The target is acylphosphatase: MAEGDTLISVDYEIFGKVQGVFFRKHTQAEGKKLGLVGWVQNTDRGTVQGQLQGPTSKVRHMQEWLKTKGSPKSHIDRANFINEKTIPKLDYSDFQIVK

The starting binder is a 126-residue nanobody: EVQLVESGGGLVQPGGSLRLSCAASGFTFSDIFMQWVRQAPGKGLEWVATINADGSIKYYVDSVKGRFTISRDNAKKSLYLQMNSLRAEDTAVYYCARDKKTGTPVRVDDDDGIYRGQGTLVTVSS

Backbone model:
């Protein structure tokens, strides 16, 4: 058996200056670079939310990116991660921006 | 326009091998995760494998792990599925697929949320 990272799913919400600064575009690009699937969406609350799925190590890298970097013009005040669980397979086919 | 053209299907005995190909055009192939999905007669669409944009990460449904290999050649805008140790239950029309931009998350087996080609028939029979 080939050993690999356990697949996990994590929901997130990012607070700060995160809308109107290309945050979703950069989130999609970083997620796809890491081989993650999921989605990213602006909320009516002025935050950005979504879901990450993929190998644990890659999800942890993405979580750190969402906590500390984001898009060049963004300002991240807080990142919440919830509903982390192992999953037997990916639910999504790519990483999409959701309206 | 997005175009996906599958080829390489045929009749093969159990234990045999086939290599499927998919020629892609109408989009930036190297930016997109690609999938193989299949549909057995009278059944729904089943996800088989996914490959990320640069080909470094690959995912498979459990029933094909160790037997099938997905790969891509971004310079040639081509997707491949090497199928070894074929079984009768692998009989299906195989489709090369990518997701549509729908404004909602697209599931791996969502026929309404994917672009796919005409398919290529694989028949595994003695």
């Amino acid at each position: 058996m080939a050993e690999g990272d356990t697949l996990i799913s994590v929901d997130y919400e990012i607070f700060g200056k995160v809308q109107g600064v290309f945050f979703r575009k950069h989130t999609q690009a970083e997620g796809k670079k890491l081989g993650l699937v999921g989605w990213v969406q602006n909320t009516d609350r002025g935050t950005v939310q979504g879901q990450l799925q993929g190998p644990t190590s890659k999800v942890r890298h993405m979580q750190e990116w969402l906590k500390t970097k984001g898009s060049p013009k963004s300002h991240i005040d807080r990142a919440n991660f919830i509903n982390e669980k192992t999953i037997p397979k990916l639910d999504y086919s790519d990483f999409q921006i959701v309206k | 326009e997005v175009q996906l053209v599958e080829s390489g299907g045929g009749l093969v005995q159990p234990g045999g091998s086939l290599r499927l190909s998919c020629a892609a055009s109408g989009f930036t192939f190297s930016d997109i995760f690609m999938q193989w999905v299949r549909q057995a007669p009278g059944k729904g669409l089943e996800w088989v494998a996914t490959i990320n944009a640069d080909g470094s990460i690959k995912y498979y449904v459990d029933s094909v792990k160790g037997r099938f290999t997905i790969s891509r050649d971004n310079a040639k805008k081509s997707l491949y599925l090497q199928m070894n140790s074929l079984r009768a239950e692998d009989t299906a029309v195989y489709y090369c697929a990518r997701d549509k931009k729908t404004g909602t998350p697209v599931r791996v087996d969502d026929d309404d949320g994917i672009y796919r080609g005409q398919g290529t028939l694989v028949t595994v029979s003695s």

The site combines the target's helix end and following turn, Lys32 to Val37, with its C-terminal stretch, Lys89 to Val98, bordered by Leu7, Trp39, Pro55 and Lys58. The binder's CDR1 spans both segments, CDR2 reaches toward target Pro55, and CDR3 runs along the C-terminal stretch, pairing backbone with backbone. Numbering is sequential along each chain and follows no antibody scheme.

Structures and outcomes alike are computed rather than measured, each effect coming from a comparison of predicted interfaces.

## Mutant 1: positions 33 and 108

We change the binder's phenylalanine 33 to leucine and valine 108 to arginine. Phe33 lies against target Lys32, Gly35, Val37 and Asp94, and Val108 against target Asp91, Tyr92 and Ser93. With these changes, predicted binding comes out weaker than for the starting design. The binder cannot be placed reliably, and neither change can be blamed separately.

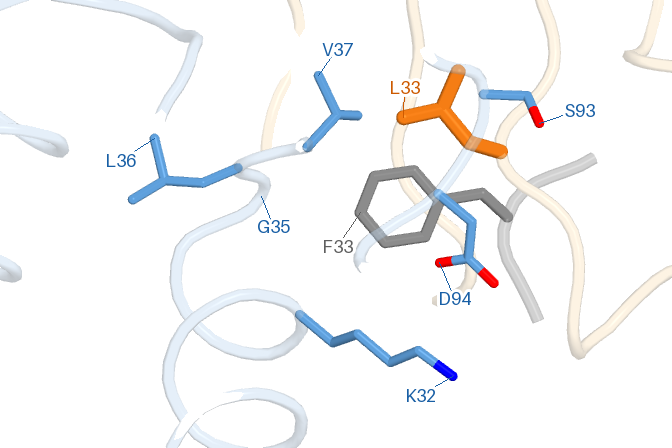
Phenylalanine 33 to leucine, with the old side chain gray, the new one orange, and target residues including Lys32, Val37 and Asp94 blue. In every panel, a dashed line is a polar contact in that particular model; only those that persist from model to model count as bonds in the text.

## Mutant 2: position 35

Next is glutamine 35 to tyrosine, in CDR1. The glutamine touches target Ser93 and hydrogen-bonds to its backbone. In this mutant, the modelled interaction is weakened relative to the start. No dependable structure emerges, but a rigid ring probably cannot put a donor where the amide does.

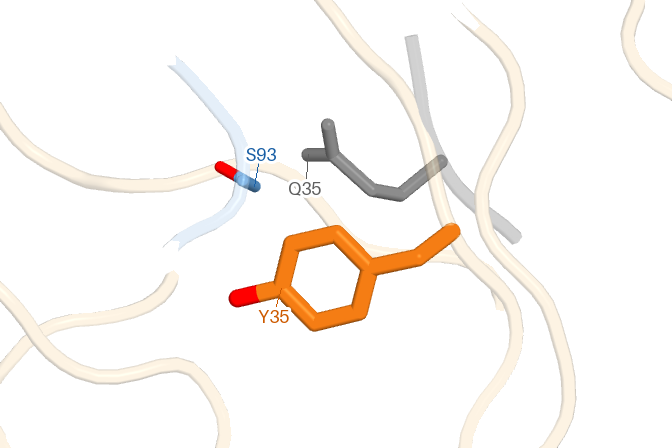
Glutamine 35 to tyrosine, beside target Ser93.

## Mutant 3: position 108

Here we change valine 108 to lysine, in CDR3. The valine rests on target Asp91 to Ser93 and shares a main-chain hydrogen bond with Asp91. The change leaves the predicted hold looser than that of the starting design. The lysine's placement is uncertain, but a nearby aspartate is apparently not enough to make a long, charged side chain a good substitute for compact nonpolar packing.

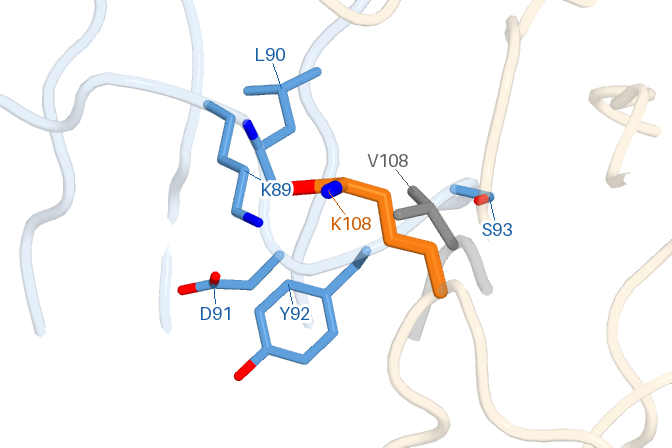
Valine 108 to lysine, with the target loop from Lys89 to Ser93.

## Mutant 4: positions 59 and 108

This mutant changes tyrosine 59 to phenylalanine and valine 108 to threonine. Tyr59, in CDR2, contacts target Leu7, Pro55 and Leu90 and hydrogen-bonds to the backbone of target Gly35, while Val108 sits on the target's Asp91 loop. The short version: much worse predicted binding than at the start. There is no trustworthy geometry to inspect. Losing a hydroxyl at 59 could matter, as could adding one at 108.

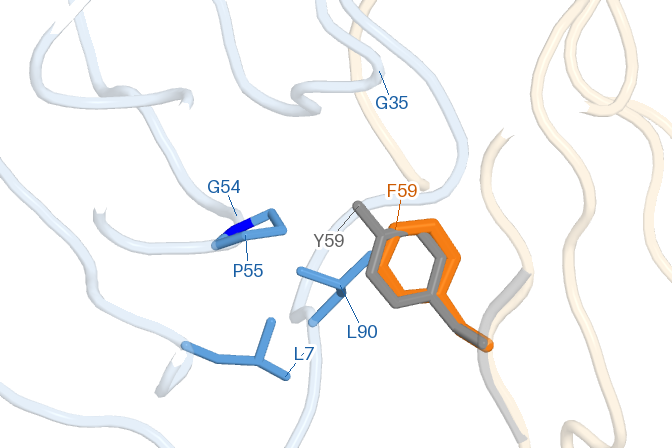
Tyrosine 59 to phenylalanine, laid onto the earlier design's pose, with target Leu7, Gly35, Pro55 and Leu90.

## Mutant 5: position 57

Also in CDR2, we change isoleucine 57 to phenylalanine. The isoleucine only grazes target Leu34, Gly35 and Lys58. This mutant is predicted to bind far more strongly than the starting design.

Phe57 now sits firmly against those same residues. The ring probably reaches across a gap that isoleucine leaves open, and a glycine, having no side chain, lets a flat ring come close to the backbone. This becomes the best design so far, and Phe57 is carried forward.

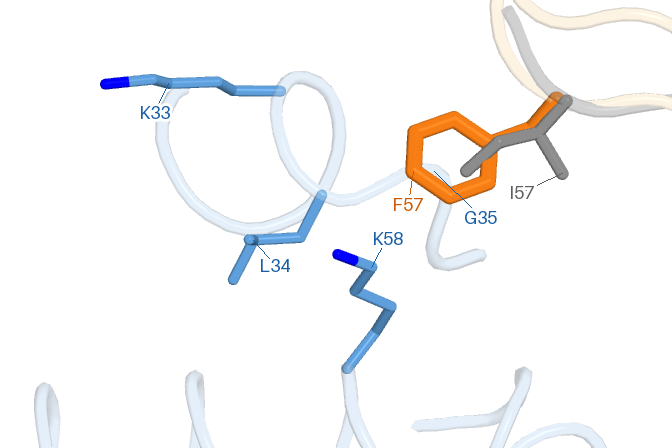
Isoleucine 57 to phenylalanine, with target Lys33, Leu34, Gly35 and Lys58.

## Mutant 6: position 59

Now we change tyrosine 59 to phenylalanine alone. This keeps the ring that meets target Leu7, Pro55 and Leu90 and removes the hydroxyl directed at target Gly35. Placed in the best design so far, the change seems strongly unfavorable to predicted binding. The complex is poorly defined, but since only one oxygen is removed, the hydrogen bond to the target backbone is the likely loss.

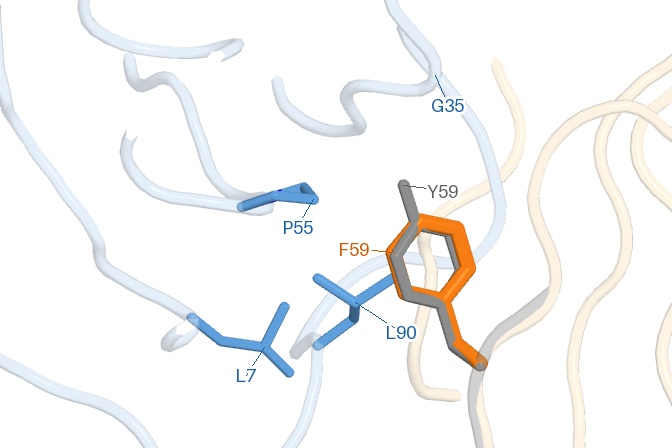
Tyrosine 59 to phenylalanine, superposed on the earlier design's pose, near target Leu7, Gly35, Pro55 and Leu90.

## Mutant 7: positions 99 and 106

In CDR3, we change aspartate 99 to glycine and valine 106 to alanine. Asp99 hydrogen-bonds to target Ser93 and Gln96 and lies against Asp94, while Val106 pairs its backbone with that of target Ser93. With both changes, computed binding comes out far weaker than for the best design so far.

The binder shifts. Gly99 skims target Leu90 to Ser93, and Ala106 has no consistent partner. CDR1 forms new bonds to the backbone of target Ser93 and Leu90 but gives up contacts with target Lys32, and Phe57 leaves target Lys58. Glycine may let CDR3 rearrange, though this pair cannot establish that.

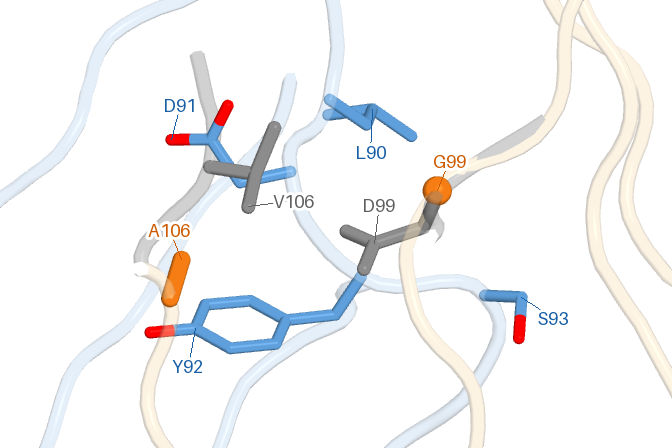
Aspartate 99 to glycine and valine 106 to alanine, with the old binder laid onto the new pose beside target Leu90 to Ser93.

## Mutant 8: position 99

Here aspartate 99 to glycine is made alone, removing the side chain that meets target Ser93, Asp94 and Gln96. In this mutant, the predicted interaction is greatly weakened against the best design so far. No clear binding arrangement is found. Glycine is therefore enough to do harm, perhaps by making the base of CDR3 too flexible.

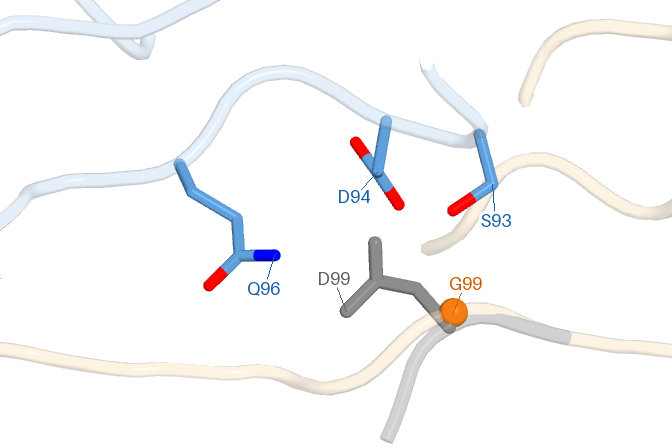
Aspartate 99 to glycine, laid onto the earlier design's pose, with target Ser93, Asp94 and Gln96.

## Mutant 9: position 59

We change tyrosine 59 to arginine, replacing the residue that lies among target Leu7, Pro55 and Leu90 and bonds to Gly35. This leaves the modelled grip far looser than in the best design so far. The new contacts cannot be read with confidence. Arginine can donate hydrogen bonds, but its charge and flexibility presumably suit this nonpolar patch poorly.

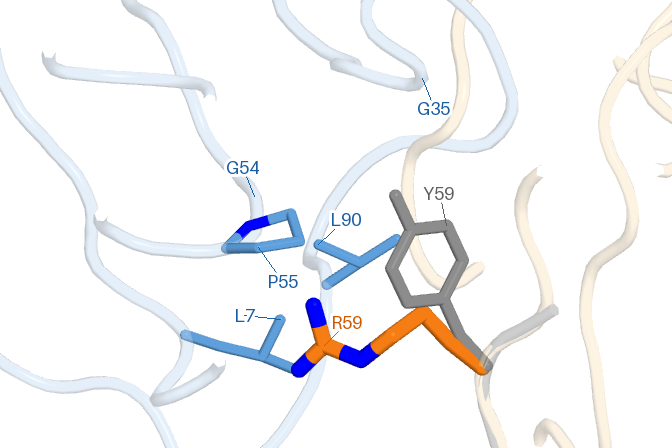
Tyrosine 59 to arginine, superposed on the earlier design's pose, with target Leu7, Gly35, Pro55 and Leu90.

## Mutant 10: positions 105 and 107

The changes are proline 105 to lysine and arginine 107 to histidine, both in CDR3. Pro105 nestles against target Trp39, Tyr92 and Val98, and Arg107 forms a salt bridge with target Asp91. In short, expect much worse binding than for the best design so far. The prediction does not settle on a complex. Disturbed packing against the aromatic rings, a lost charge pair, or both could be responsible.

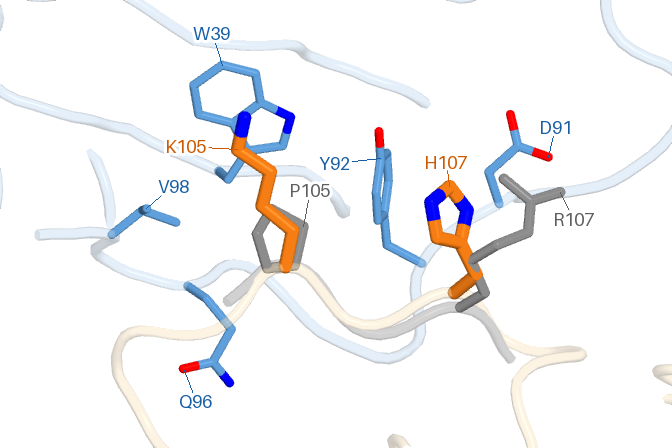
Proline 105 to lysine and arginine 107 to histidine, with target Trp39, Asp91, Tyr92 and Val98.

## Mutant 11: positions 99 and 108

We change aspartate 99 to alanine and valine 108 to isoleucine. Asp99 bonds to target Ser93 and Gln96 next to Asp94, and Val108 here touches target Tyr92 and Ser93. This mutant is computed to bind far more strongly than the best design so far.

Ala99 makes only glancing contact. Ile108 keeps the main-chain bond to target Asp91 and now lies against that residue too. Nearby, Val106 gains contact with target Gln96, and Arg107 a backbone hydrogen bond to target Ser93. Alanine may relieve repulsion from target Asp94 without glycine's flexibility, and isoleucine may fill its space better, but their contributions cannot be separated. Both are carried forward with Phe57.

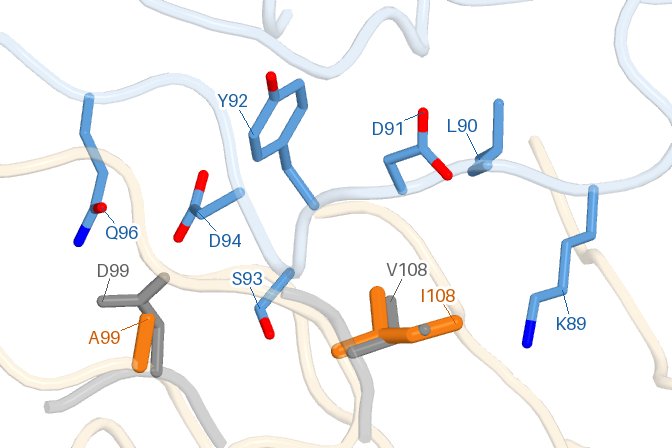
Aspartate 99 to alanine and valine 108 to isoleucine, with target Lys89 to Asp94 and Gln96.

## Mutant 12: position 106

Now valine 106 to alanine is made alone. The valine touches target Gln96 and makes backbone hydrogen bonds with Ser93 and Gln96. Placed in the best design so far, the change appears favorable to predicted binding.

Ala106 keeps both bonds. The binder's Asp109 gains a salt bridge with target Lys89, while its Arg107 loses the one with target Asp91. This position seems to work through its main chain, and a smaller side chain may let the loop settle better. Ala106 is kept, a reminder that a change from a losing pair, as in mutant 7, can help in another setting.

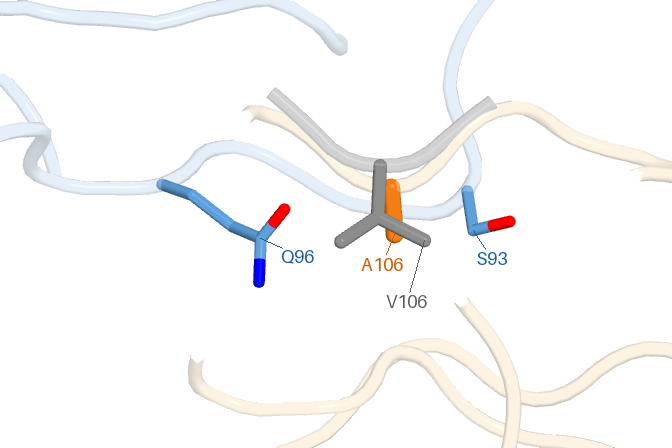
Valine 106 to alanine, with target Ser93 and Gln96.

## Mutant 13: position 35

Glutamine 35 to tyrosine is tried on this newer background, where the glutamine still bonds to the backbone of target Ser93. With tyrosine, predicted binding comes out far weaker than for the best design so far. The ring touches Ser93, but the hydrogen bond is gone. Together with mutant 2, this suggests that contact alone cannot replace a well-placed amide.

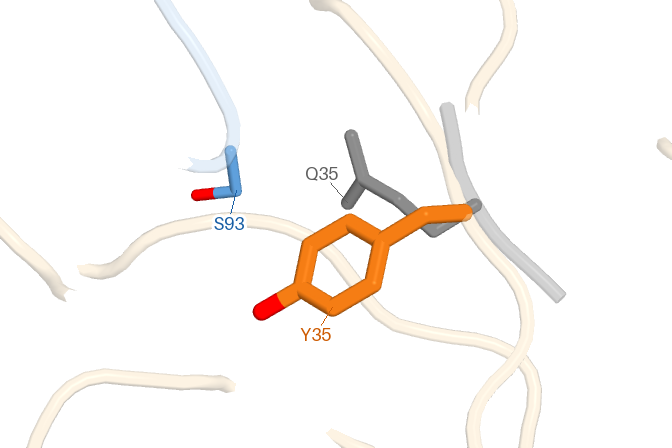
Glutamine 35 to tyrosine, next to target Ser93.

## Mutant 14: position 105

We change proline 105 to isoleucine, at the patch formed by target Trp39, Tyr92 and Val98. In this mutant, the computed interaction is greatly weakened relative to the best design so far.

Isoleucine touches the same residues, so the local contacts do not explain the result. Elsewhere, binder Gly103 gains a backbone bond with target Lys99 and Arg107 regains its salt bridge, while binder Phe33 and Lys100 lose backbone bonds to target Asp94 and Gln96, respectively. Proline may be holding the loop in a shape that the wider interface depends on.

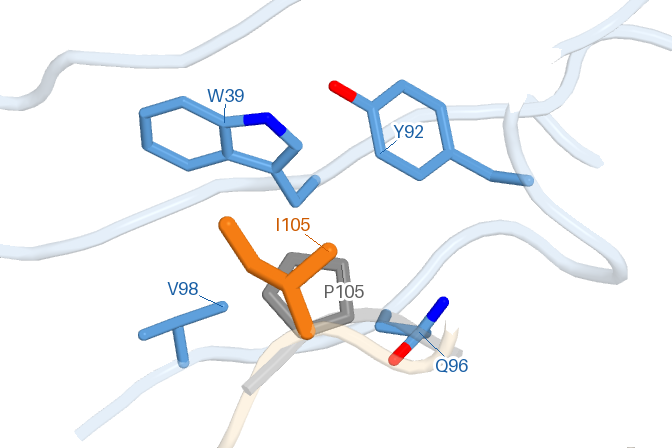
Proline 105 to isoleucine, with target Trp39, Tyr92, Gln96 and Val98.

## Mutant 15: positions 99 and 106

Here we change alanine 99 to tyrosine and alanine 106 to glutamine. Ala99 lightly brushes target Ser93, Asp94 and Gln96, and Ala106 makes backbone bonds with Ser93 and Gln96. The pair leaves the predicted hold far looser than in the best design so far.

Tyr99 presses against target Asp94 and Gln96, and Arg107 recovers its salt bridge. However, Gln106 loses both backbone bonds, and binder Lys100 loses its bond to target Gln96. Added bulk at either position may lift CDR3 off the target.

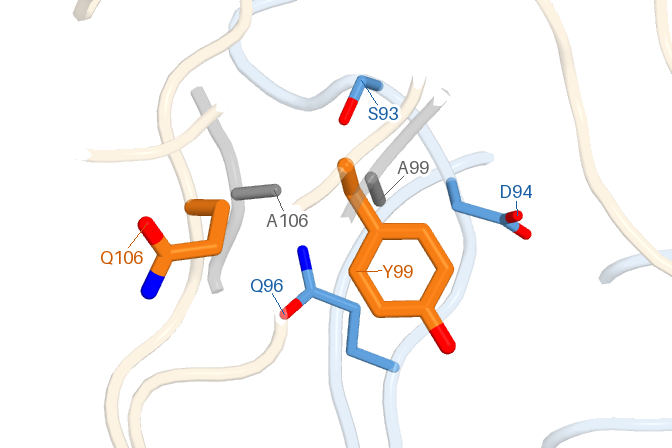
Alanine 99 to tyrosine and alanine 106 to glutamine, with target Ser93, Asp94 and Gln96.

## Mutant 16: position 99

Changing alanine 99 to glycine removes a methyl group that scarcely reaches target Ser93, Asp94 and Gln96. Put briefly, binding is predicted to be much worse than for the best design so far. Gly99 only brushes Ser93, the binder moves, and Phe33 loses its backbone bond to target Asp94. With so little direct contact at stake, extra backbone freedom is the likelier cause, consistent with mutants 7 and 8.

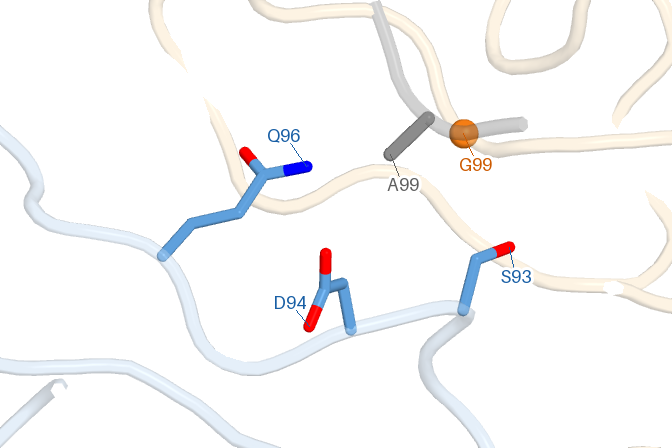
Alanine 99 to glycine, with target Ser93, Asp94 and Gln96.

## Mutant 17: position 33

In CDR1, we change phenylalanine 33 to arginine. The phenylalanine covers target Lys32, Gly35, Leu36, Val37 and Asp94. In the best design so far, this change looks strongly unfavorable to modelled binding.

Arg33 forms a salt bridge with target Asp94 and a hydrogen bond to the backbone of Leu36. But the ring's packing disappears, as does the backbone bond between binder Asp31 and target Lys32. The new polar contacts probably cannot repay the lost packing and the cost of stripping water from a charge.

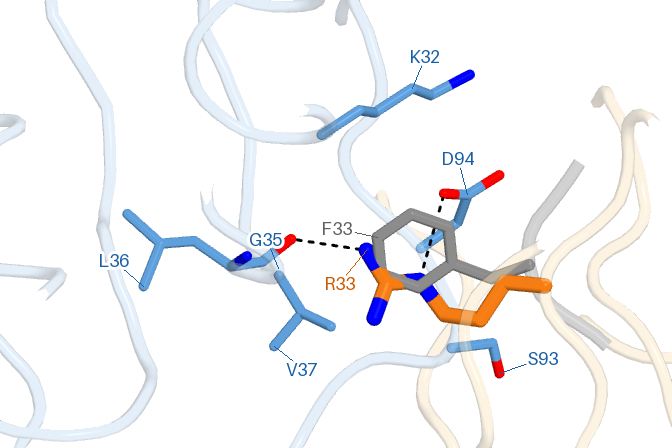
Phenylalanine 33 to arginine, with target Lys32, Gly35, Leu36, Val37 and Asp94.

## The overall picture

The best design overall is mutant 12: EVQLVESGGGLVQPGGSLRLSCAASGFTFSDIFMQWVRQAPGKGLEWVATINADGSFKYYVDSVKGRFTISRDNAKKSLYLQMNSLRAEDTAVYYCARAKKTGTPARIDDDDGIYRGQGTLVTVSS

It differs from the start by Phe57, Ala99, Ala106 and Ile108. Its interface is confidently modelled, and its predicted binding is far stronger.

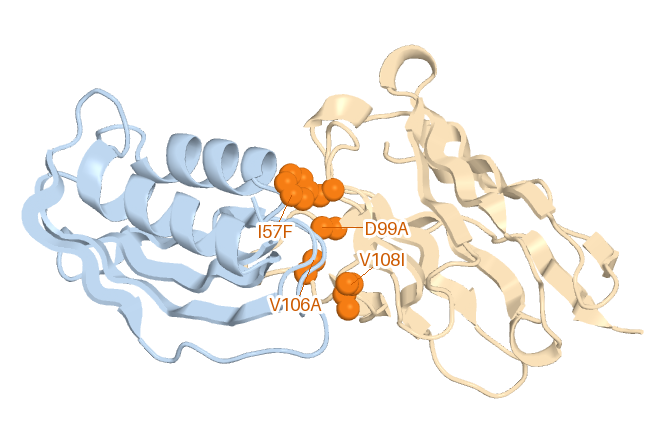
The whole final complex, with the target pale blue, the binder pale orange and the side chains that differ from the start as orange spheres.

Around target Gly35, the predictions favor aromatic residues on the binder: Phe33 between target Lys32 and Asp94, Phe57 against target Leu34 and Lys58, and Tyr59 on the nonpolar patch, complete with its hydroxyl. Along the target's C-terminal stretch, they favor hydrogen bonds to the backbone, made by the side chain of binder Gln35 and the main chain at 106 and 108. The preferred CDR3 has proline at 105 against target Trp39 and Tyr92, a small residue at 106, and alanine at 99 with isoleucine at 108, the last two favored as a pair.

They argue against glycine at 99, bulk at 99 and 106 together, and tyrosine at 35. They also disfavor trading the packing at 33, 59 or 108 for a positive charge, even where a target aspartate is close enough to offer a salt bridge.